Fitting a minibinder to a YbjN domain-containing protein

A phenylalanine on a helix, with threonines and an alanine nearby, marks the site of interest on this YbjN domain-containing protein from Eubacteriales. The binder is a helical minibinder of 80 residues.

Target sequence: MEKAMQERILSCMADVLNQNGFRAELLRQGEENPLMLRCENRAMGKVKKDVTIECCFIPIAMPSEETGLLQFFVTLFGSVPEMYAEQTKRACEYCNDFSALGSFGFFPDAGQIYLKHNTLLDSSVDFEKVITFVADNISLLVASVGRFIDGLATVGFTGMPLRAAIDQELFPRMG

Starting binder: MTIEELAEKVHDKAAEYYANDPDYEPYDLTVEQARPVLDEDELEDLDDYIEEFGEEIIELMFDIYLVIREAKNGRRRRRN

Here is the predicted structure of the unmutated complex.
């Protein structure tokens, strides 16, 4: 996908998100960042956590010139204490048994809990349909964050064992 | 006292102190809102935790321990 089309998609998404209660900005490519849409969804879950969503095109060879691979990278938490890192990683894995879109993960170096999703976009279709598709991906990711953010906070910051958090209904239960 | 015990005291005392305040929201309790409800020993513990973890993390922990409390209370009501 041409860089100008990537920029057009992300710029339009920034406008749409700003009109719908997000704080969004387009970051043009520089020394410190790729071309990126960054937005914040405030006060998610009962824990009232501000969540950052970053969208960028992955720079790999695509099947066609009209195709782009768009990554959505959602940061839920940083600074998870190292002593809770292993159970936090297992909690992310547990969330993935229920996740319909994207995968939860944990970076131990920064204590970062994230949700990552990649999707193919086709710029040969109507531009409004591309924008709607991107917006729908964001909506589903936000819903997924809202479903798990309180449970992940509990396991990550209080050391409550994952099994205990499930028993208290802070996570979904199989059966 | 532990951070869990401090958080529980903060929520109990804030609920009484702000009972008639329309801007009070338990799940958005700030350190600034917590300070007036605490005694001198509790304030010392709070300040020690803020020094260790930072104000943002302590406010997050206020919300987390309220989530835990409400989850326990919800389970009891459904079983009893």
């Amino acid at each position: 996908m041409e860089k100008a089309m990537q920029e057009r998609i992300l710029s339009c998404m920034a406008d749409v998100l700003n009109q719908n209660g997000f704080r969004a900005e387009l970051l043009r490519q520089g020394e410190e960042n790729p071309l990126m849409l960054r937005c914040e969804n405030r006060a998610m879950g009962k824990v009232k956590k501000d969540v950052t969503i970053e969208c960028c095109f992955i720079p790999i060879a695509m099947p066609s010139e009209e195709t782009g691979l768009l990554q959505f990278f959602v940061t839920l938490f940083g600074s998870v204490p190292e002593m809770y890192a292993e159970q936090t990683k297992r909690a992310c894995e547990y969330c993935n048994d229920f996740s319909a879109l994207g995968s939860f993960g944990f970076f131990p170096d920064a204590g970062q809990i994230y949700l990552k999703h990649n999707t193919l976009l086709d710029s040969s279709v109507d531009f409004e349909k591309v924008i709607t598709f991107v917006a729908d991906n964001i909506s589903l990711l936000v819903a997924s964050v809202g479903r798990f953010i309180d449970g992940l906070a509990t396991v990550g910051f209080t050391g409550m064992p994952l099994r205990a958090a499930i028993d208290q209904e802070l996570f979904p239960r199989m059966g | 006292m532990t951070i869990e015990e401090l958080a529980e005291k903060v929520h109990d005392k804030a609920a009484e102190y702000y009972a008639n305040d329309p801007d009070y929201e338990p799940y958005d309790l700030t350190v600034e809102q917590a300070r007036p409800v605490l005694d001198e020993d509790e304030l010392e513990d709070l300040d020690d935790y803020i020094e260790e973890f930072g104000e943002e993390i302590i406010e997050l922990m206020f919300d987390i321990y309220l989530v835990i409390r409400e989850a326990k209370n919800g389970r009891r009501r459904r079983r009893n």

Every structure and outcome here is computed, and none is measured. Each design is compared with the baseline, meaning the best design so far. At the start, the binder meets the target mainly through its fourth helix, with help from Tyr27 in a loop.

What happens when the binder takes Leu60Pro and Met61Tyr?

Prediction: The design underperforms the baseline in silico by a wide margin. In the fourth helix, Leu60 rests against target Phe77 and Phe157, while Met61 grazes Phe157. The mutant cannot be placed reliably on the target. Proline may disrupt the helix beside these aromatic rings, though the tyrosine could also contribute.

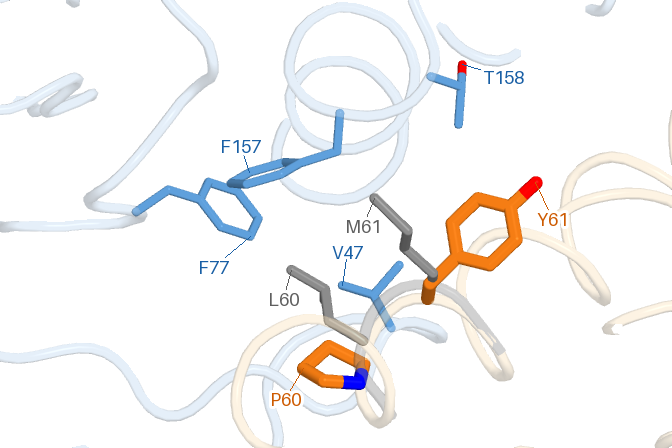
Leu60Pro and Met61Tyr overlaid on the baseline pose near target Phe77 and Phe157, with old side chains gray, new ones orange and target residues blue. Dashes in these pictures mark polar contacts in a single prediction; some don't hold up in repeat predictions, and the text doesn't count them.

How does the binder fare with Tyr65Leu, Ala71Gln and Lys72Ser?

Prediction: It underperforms heavily in silico. The original residues, all in the fourth helix, touch target Thr158, Leu170 and Gln168, respectively. Without them, no dependable complex emerges. A polar glutamine may suit the target's leucine poorly, and the shorter replacements may lack reach.

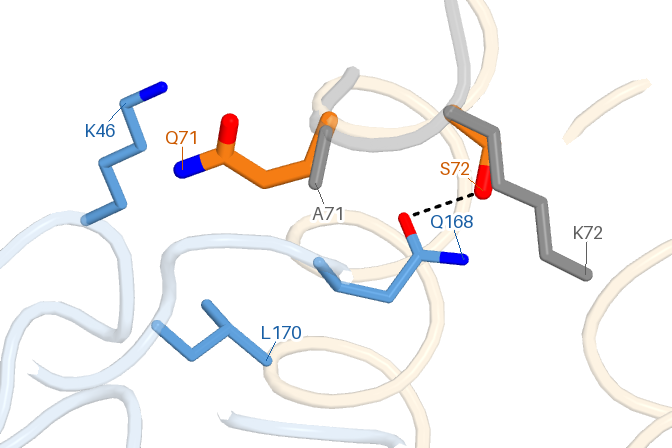
Ala71Gln and Lys72Ser beside target Lys46, Gln168 and Leu170.

What do Leu60Pro, Asp63Pro and Arg78Gln do together?

Prediction: In silico, this design greatly underperforms. In the baseline, binder Leu60 meets the target's phenylalanines, Asp63 lies against target Val47, and Arg78 forms a salt bridge with target Glu169. The mutant's position is uncertain. Proline lacks the backbone hydrogen that holds a helix together, so two within a turn probably distort it.

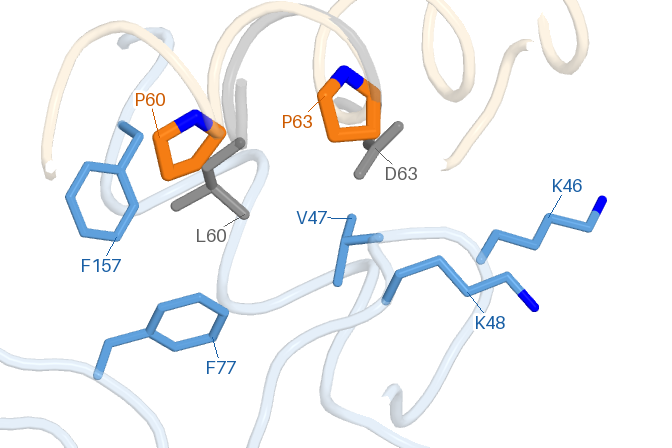
Asp63Pro and Leu60Pro with target Val47, Phe77 and Phe157.

What follows from Tyr27Glu and Lys72Leu?

Prediction: The pair underperforms sharply in silico. Binder Tyr27 leans on target Lys46 and Lys48, and binder Lys72 on target Gln168. Glutamate could in principle attract those lysines, yet no trustworthy arrangement appears. An aromatic ring along their hydrocarbon stems may matter more than charge, unless the leucine is responsible.

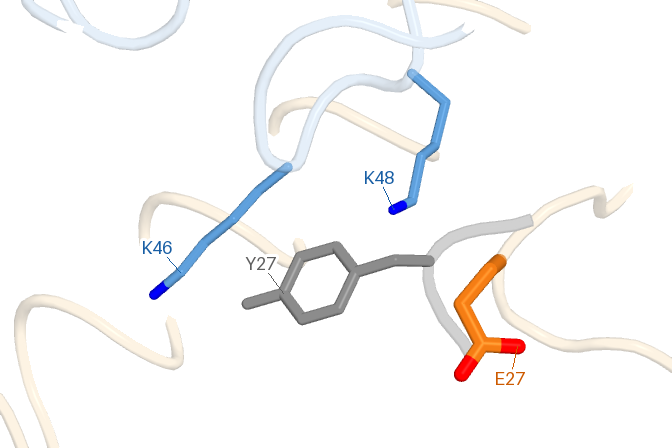
Tyr27Glu next to target Lys46 and Lys48.

How do Ala71Lys and Asn73Arg compare with the baseline?

Prediction: They underperform in silico, though less severely than the preceding designs. Binder Ala71 touches target Leu170, while Asn73, further along the helix, has no consistent partner. The mutant's placement is unresolved. A long, charged lysine may be an awkward neighbor for a nonpolar leucine.

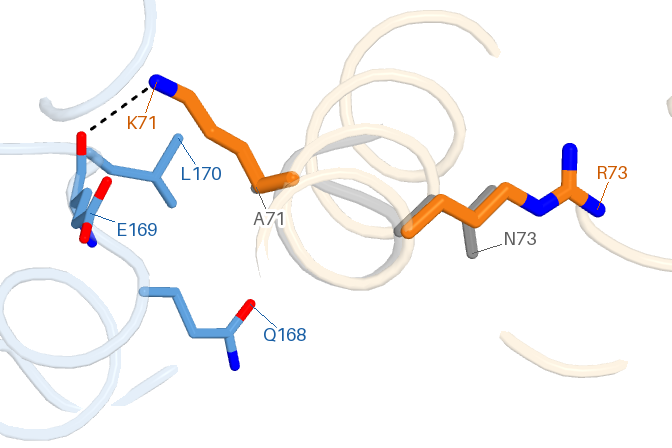
Ala71Lys and Asn73Arg near target Gln168, Glu169 and Leu170.

What about Leu60Val, Ile64Leu and Arg75Ser?

Prediction: This combination underperforms in silico. Originally, binder Leu60 reaches the phenylalanines, Ile64 sits among target Ala153, Thr154, Phe157 and Thr158, and Arg75 brushes target Asp167 and Gln168. The new contacts cannot be read with confidence. Positions 60 and 64 stay hydrophobic, so shape may matter there, although the arginine's charge is lost too.

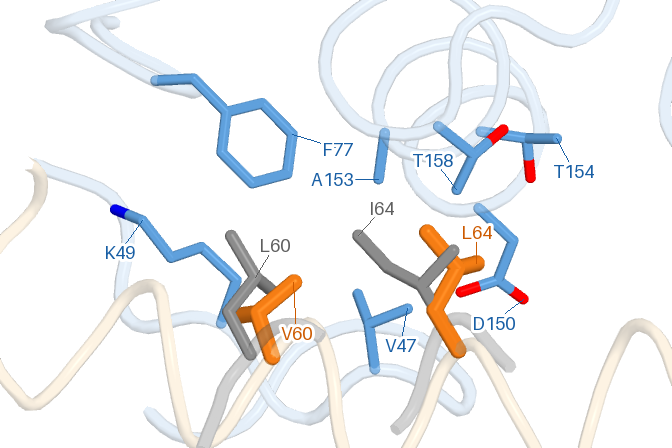
Ile64Leu and Leu60Val among target Phe77, Ala153, Thr154 and Thr158.

Where do Leu60Phe, Asp63Phe and Arg78Lys leave the binder?

Prediction: It underperforms by a large margin in silico. The replaced residues contact the target's phenylalanines, Val47 and Glu169, respectively, and the mutant finds no convincing position. Lysine keeps the charge at position 78, so crowding by the new rings is a plausible explanation.

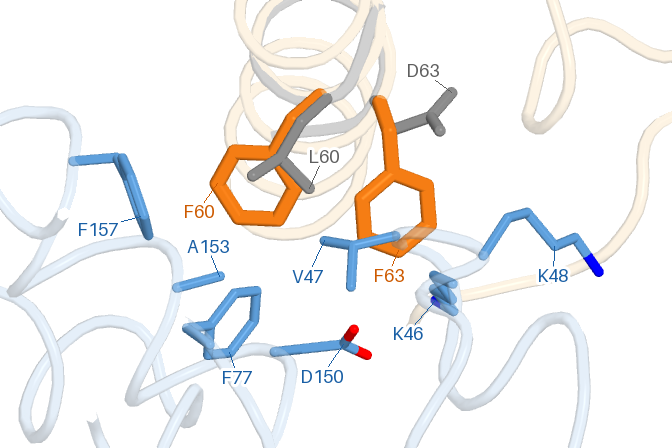
Leu60Phe and Asp63Phe overlaid on the baseline pose near target Val47, Phe77 and Phe157.

What is the effect of Val67Ala, Ile68Val and Arg75Ala?

Prediction: The baseline far outperforms this design in silico. Binder Val67 originally meets target Lys46, Ile68 nestles against target Thr154, Thr158 and Met160, and Arg75 makes only glancing contact. With all of them shortened, the complex is poorly defined, perhaps because too little nonpolar surface reaches the target.

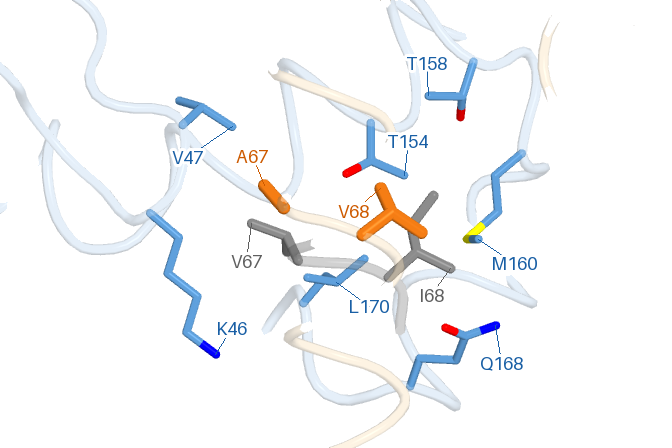
Ile68Val and Val67Ala with target Lys46, Thr154, Thr158 and Met160.

How does a design with Val67Ile and Arg78Tyr do?

Prediction: It strongly underperforms in silico, leaving the starting binder as the baseline. Isoleucine adds bulk where valine meets target Lys46, and tyrosine cannot reproduce the salt bridge to target Glu169. With no reliable model of the new interface, the cause stays open.

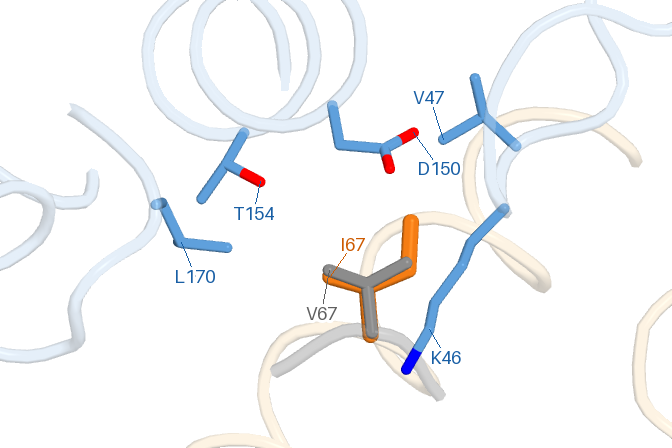
Val67Ile near target Lys46, Val47, Asp150 and Thr154.

What comes of Asp63Ala and Arg75Lys?

Prediction: The design outperforms the baseline in silico by a wide margin, and both mutations carry forward. Binder Ala63 keeps the contact with target Val47, without holding a negative charge against a nonpolar side chain. Lys75 forms a hydrogen bond to the backbone of target Asp167, which arginine only skims, although it also lies near the like charge of target Arg173. Either the lost carboxylate or the new bond could account for the gain.

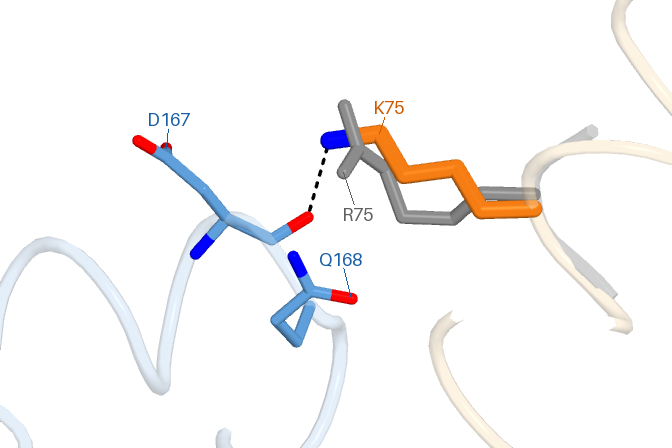
Arg75Lys beside target Asp167 and Gln168.

What happens on adding Ala63Ile and Ile64Leu?

Prediction: The result underperforms in silico and is set aside. Binder Ile63 still touches target Val47. Leu64 keeps target Ala153, Thr154 and Thr158 but trades Phe157 for Val47. Elsewhere, binder Phe53, Leu60 and Ala71 pick up target Pro81, Val47 and Leu170, respectively, while binder Tyr27 loses target Lys48 and binder Tyr65 loses target Thr158. This mixed exchange does not clearly explain the result, though the new side chains may shift how the helix sits.

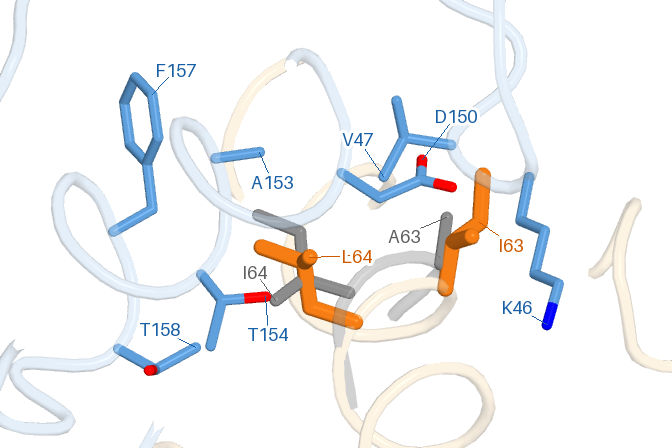
Ile64Leu and Ala63Ile with target Val47, Ala153, Thr154 and Phe157.

How do Ile68Gln and Lys75His affect the binder?

Prediction: In silico, it underperforms severely. Binder Ile68 covers target Thr154, Thr158 and Met160, and Lys75 bonds to the backbone of target Asp167, whereas the mutant has no dependable placement. Glutamine may be too polar for the methionine and the threonine methyl groups, and histidine may be too short to preserve the bond.

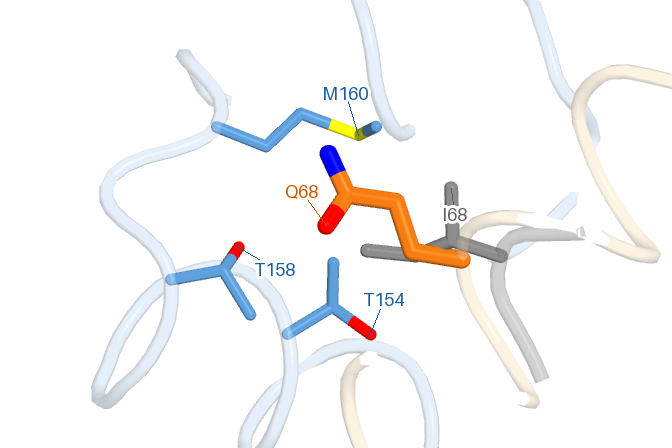
Ile68Gln near target Thr154, Thr158 and Met160.

What do Asp28Gly, Ile64Ala and Asn73Thr bring?

Prediction: This design greatly outperforms in silico and becomes the baseline, with all three mutations kept. In the binder's loop, Gly28 gives up the aspartate's contact with target Lys48, while position 73 remains without a regular partner. Ala64 retains only target Ala153, letting go of Thr154, Phe157 and Thr158.

Around it, binder Phe53 in the third helix gains target Pro81, binder Ile57 gains target Ser79, and binder Val67 moves from target Lys46 to Thr154. A smaller residue at position 64 may let the helix settle more evenly, although the glycine's flexibility or the threonine could share the credit.

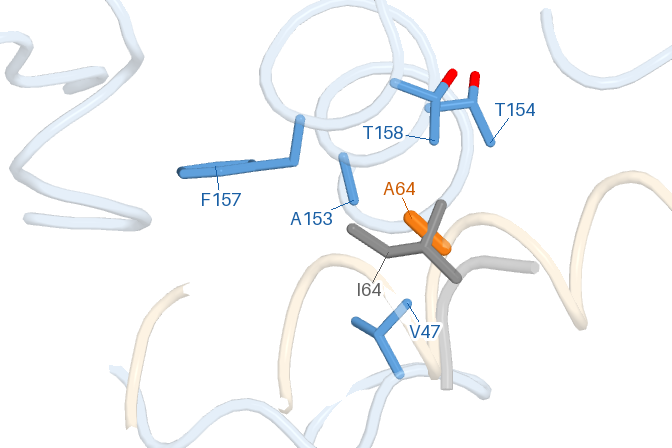
Ile64Ala with target Ala153, Thr154, Phe157 and Thr158.

How does the binder respond to Ile68Ser, Lys75Leu and Arg78His?

Prediction: It underperforms the baseline heavily in silico. Where isoleucine fits against target Thr154, Thr158 and Met160, binder Ser68 only grazes Thr154, Met160 and Gln168. Leu75 lies against target Gln168 but cannot make the lysine's hydrogen bond. Position 78 has no lasting contact before or after, so the other two mutations are the likelier causes.

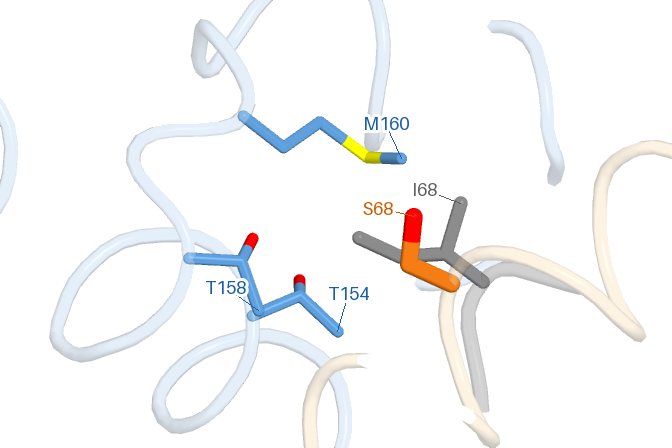
Ile68Ser beside target Thr154, Thr158 and Met160.

What results from Ala63Phe, Ile68Val and Arg78Lys?

Prediction: The baseline far outperforms this combination in silico. A large ring replaces the methyl group facing target Val47, and a shorter branch faces target Thr154, Thr158 and Met160. Binder Arg78 has no stable contact to lose. The mutant's position is unclear, so crowding at 63 and a gap at 68 remain inferences.

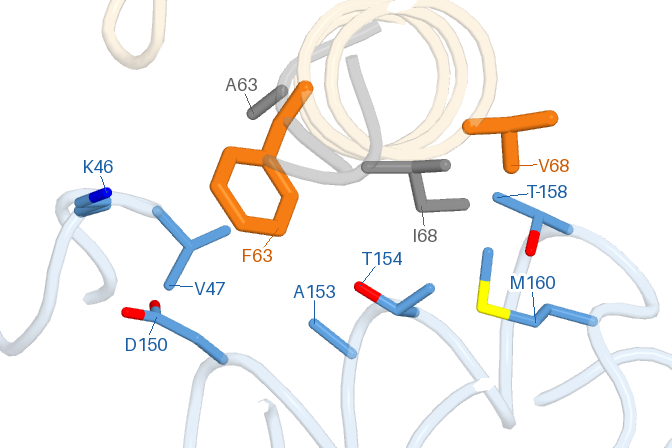
Ala63Phe and Ile68Val near target Val47, Thr154, Thr158 and Met160.

How do Tyr27Gln and Ile68Tyr fare?

Prediction: They underperform sharply in silico and are not kept. Binder Tyr27 rests on target Lys46, whereas Gln27 merely brushes Lys46, Val47 and Lys48. Binder Tyr68 keeps target Met160 but loses the threonines. Binder Val67 picks up target Lys46 and Val47 as Tyr65 leaves target Thr158, suggesting that the bulky ring displaces the helix.

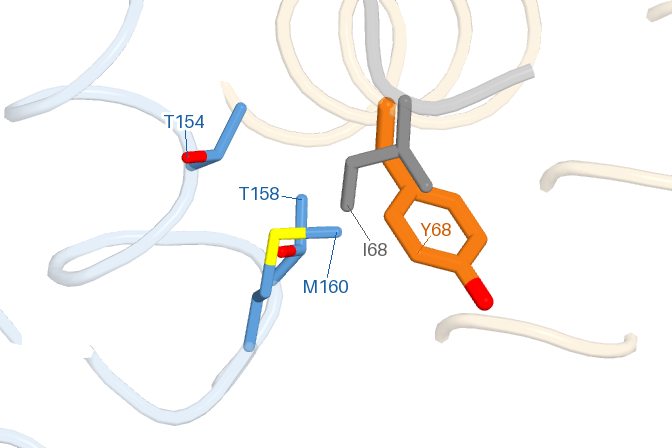
Ile68Tyr with target Thr154, Thr158 and Met160.

The best design overall carries Asp28Gly, Asp63Ala, Ile64Ala, Asn73Thr and Arg75Lys. It far outperforms the starting binder in silico, and its interface is predicted with confidence.

Final binder: MTIEELAEKVHDKAAEYYANDPDYEPYGLTVEQARPVLDEDELEDLDDYIEEFGEEIIELMFAAYLVIREAKTGKRRRRN

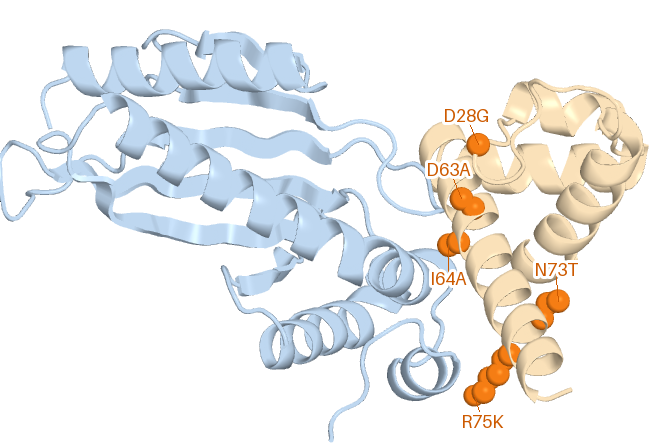
The final complex, with the target pale blue, the binder pale orange and side chains that differ from the start as orange spheres.

What does this target want from a binder?

The predictions favor a mostly nonpolar helical face with closely matched side chain sizes. Binder Ile57, Leu60 and Met61 gather around target Phe157, with Leu60 also reaching Phe77. Alanines at 63 and 64 face target Val47 and Ala153. Binder Val67 meets target Thr154, and Ile68 spans target Thr154, Thr158 and Met160.

At the edges, the favored binder sets aromatic Tyr27, Phe53 and Tyr65 against target Lys46, Pro81 and Thr158, respectively. A small Ala71 meets target Leu170, Lys72 lies along target Gln168, and Lys75 donates a hydrogen bond to the backbone of target Asp167.

The predictions disfavor proline in the contact helix, bulk at 63 or 64, and replacements for Tyr27, Leu60, Val67 or Ile68. At position 68, designs with smaller, polar or aromatic substitutes all underperform heavily. Because every design combines mutations, these preferences are inferred from patterns, and no single mutation's effect is isolated.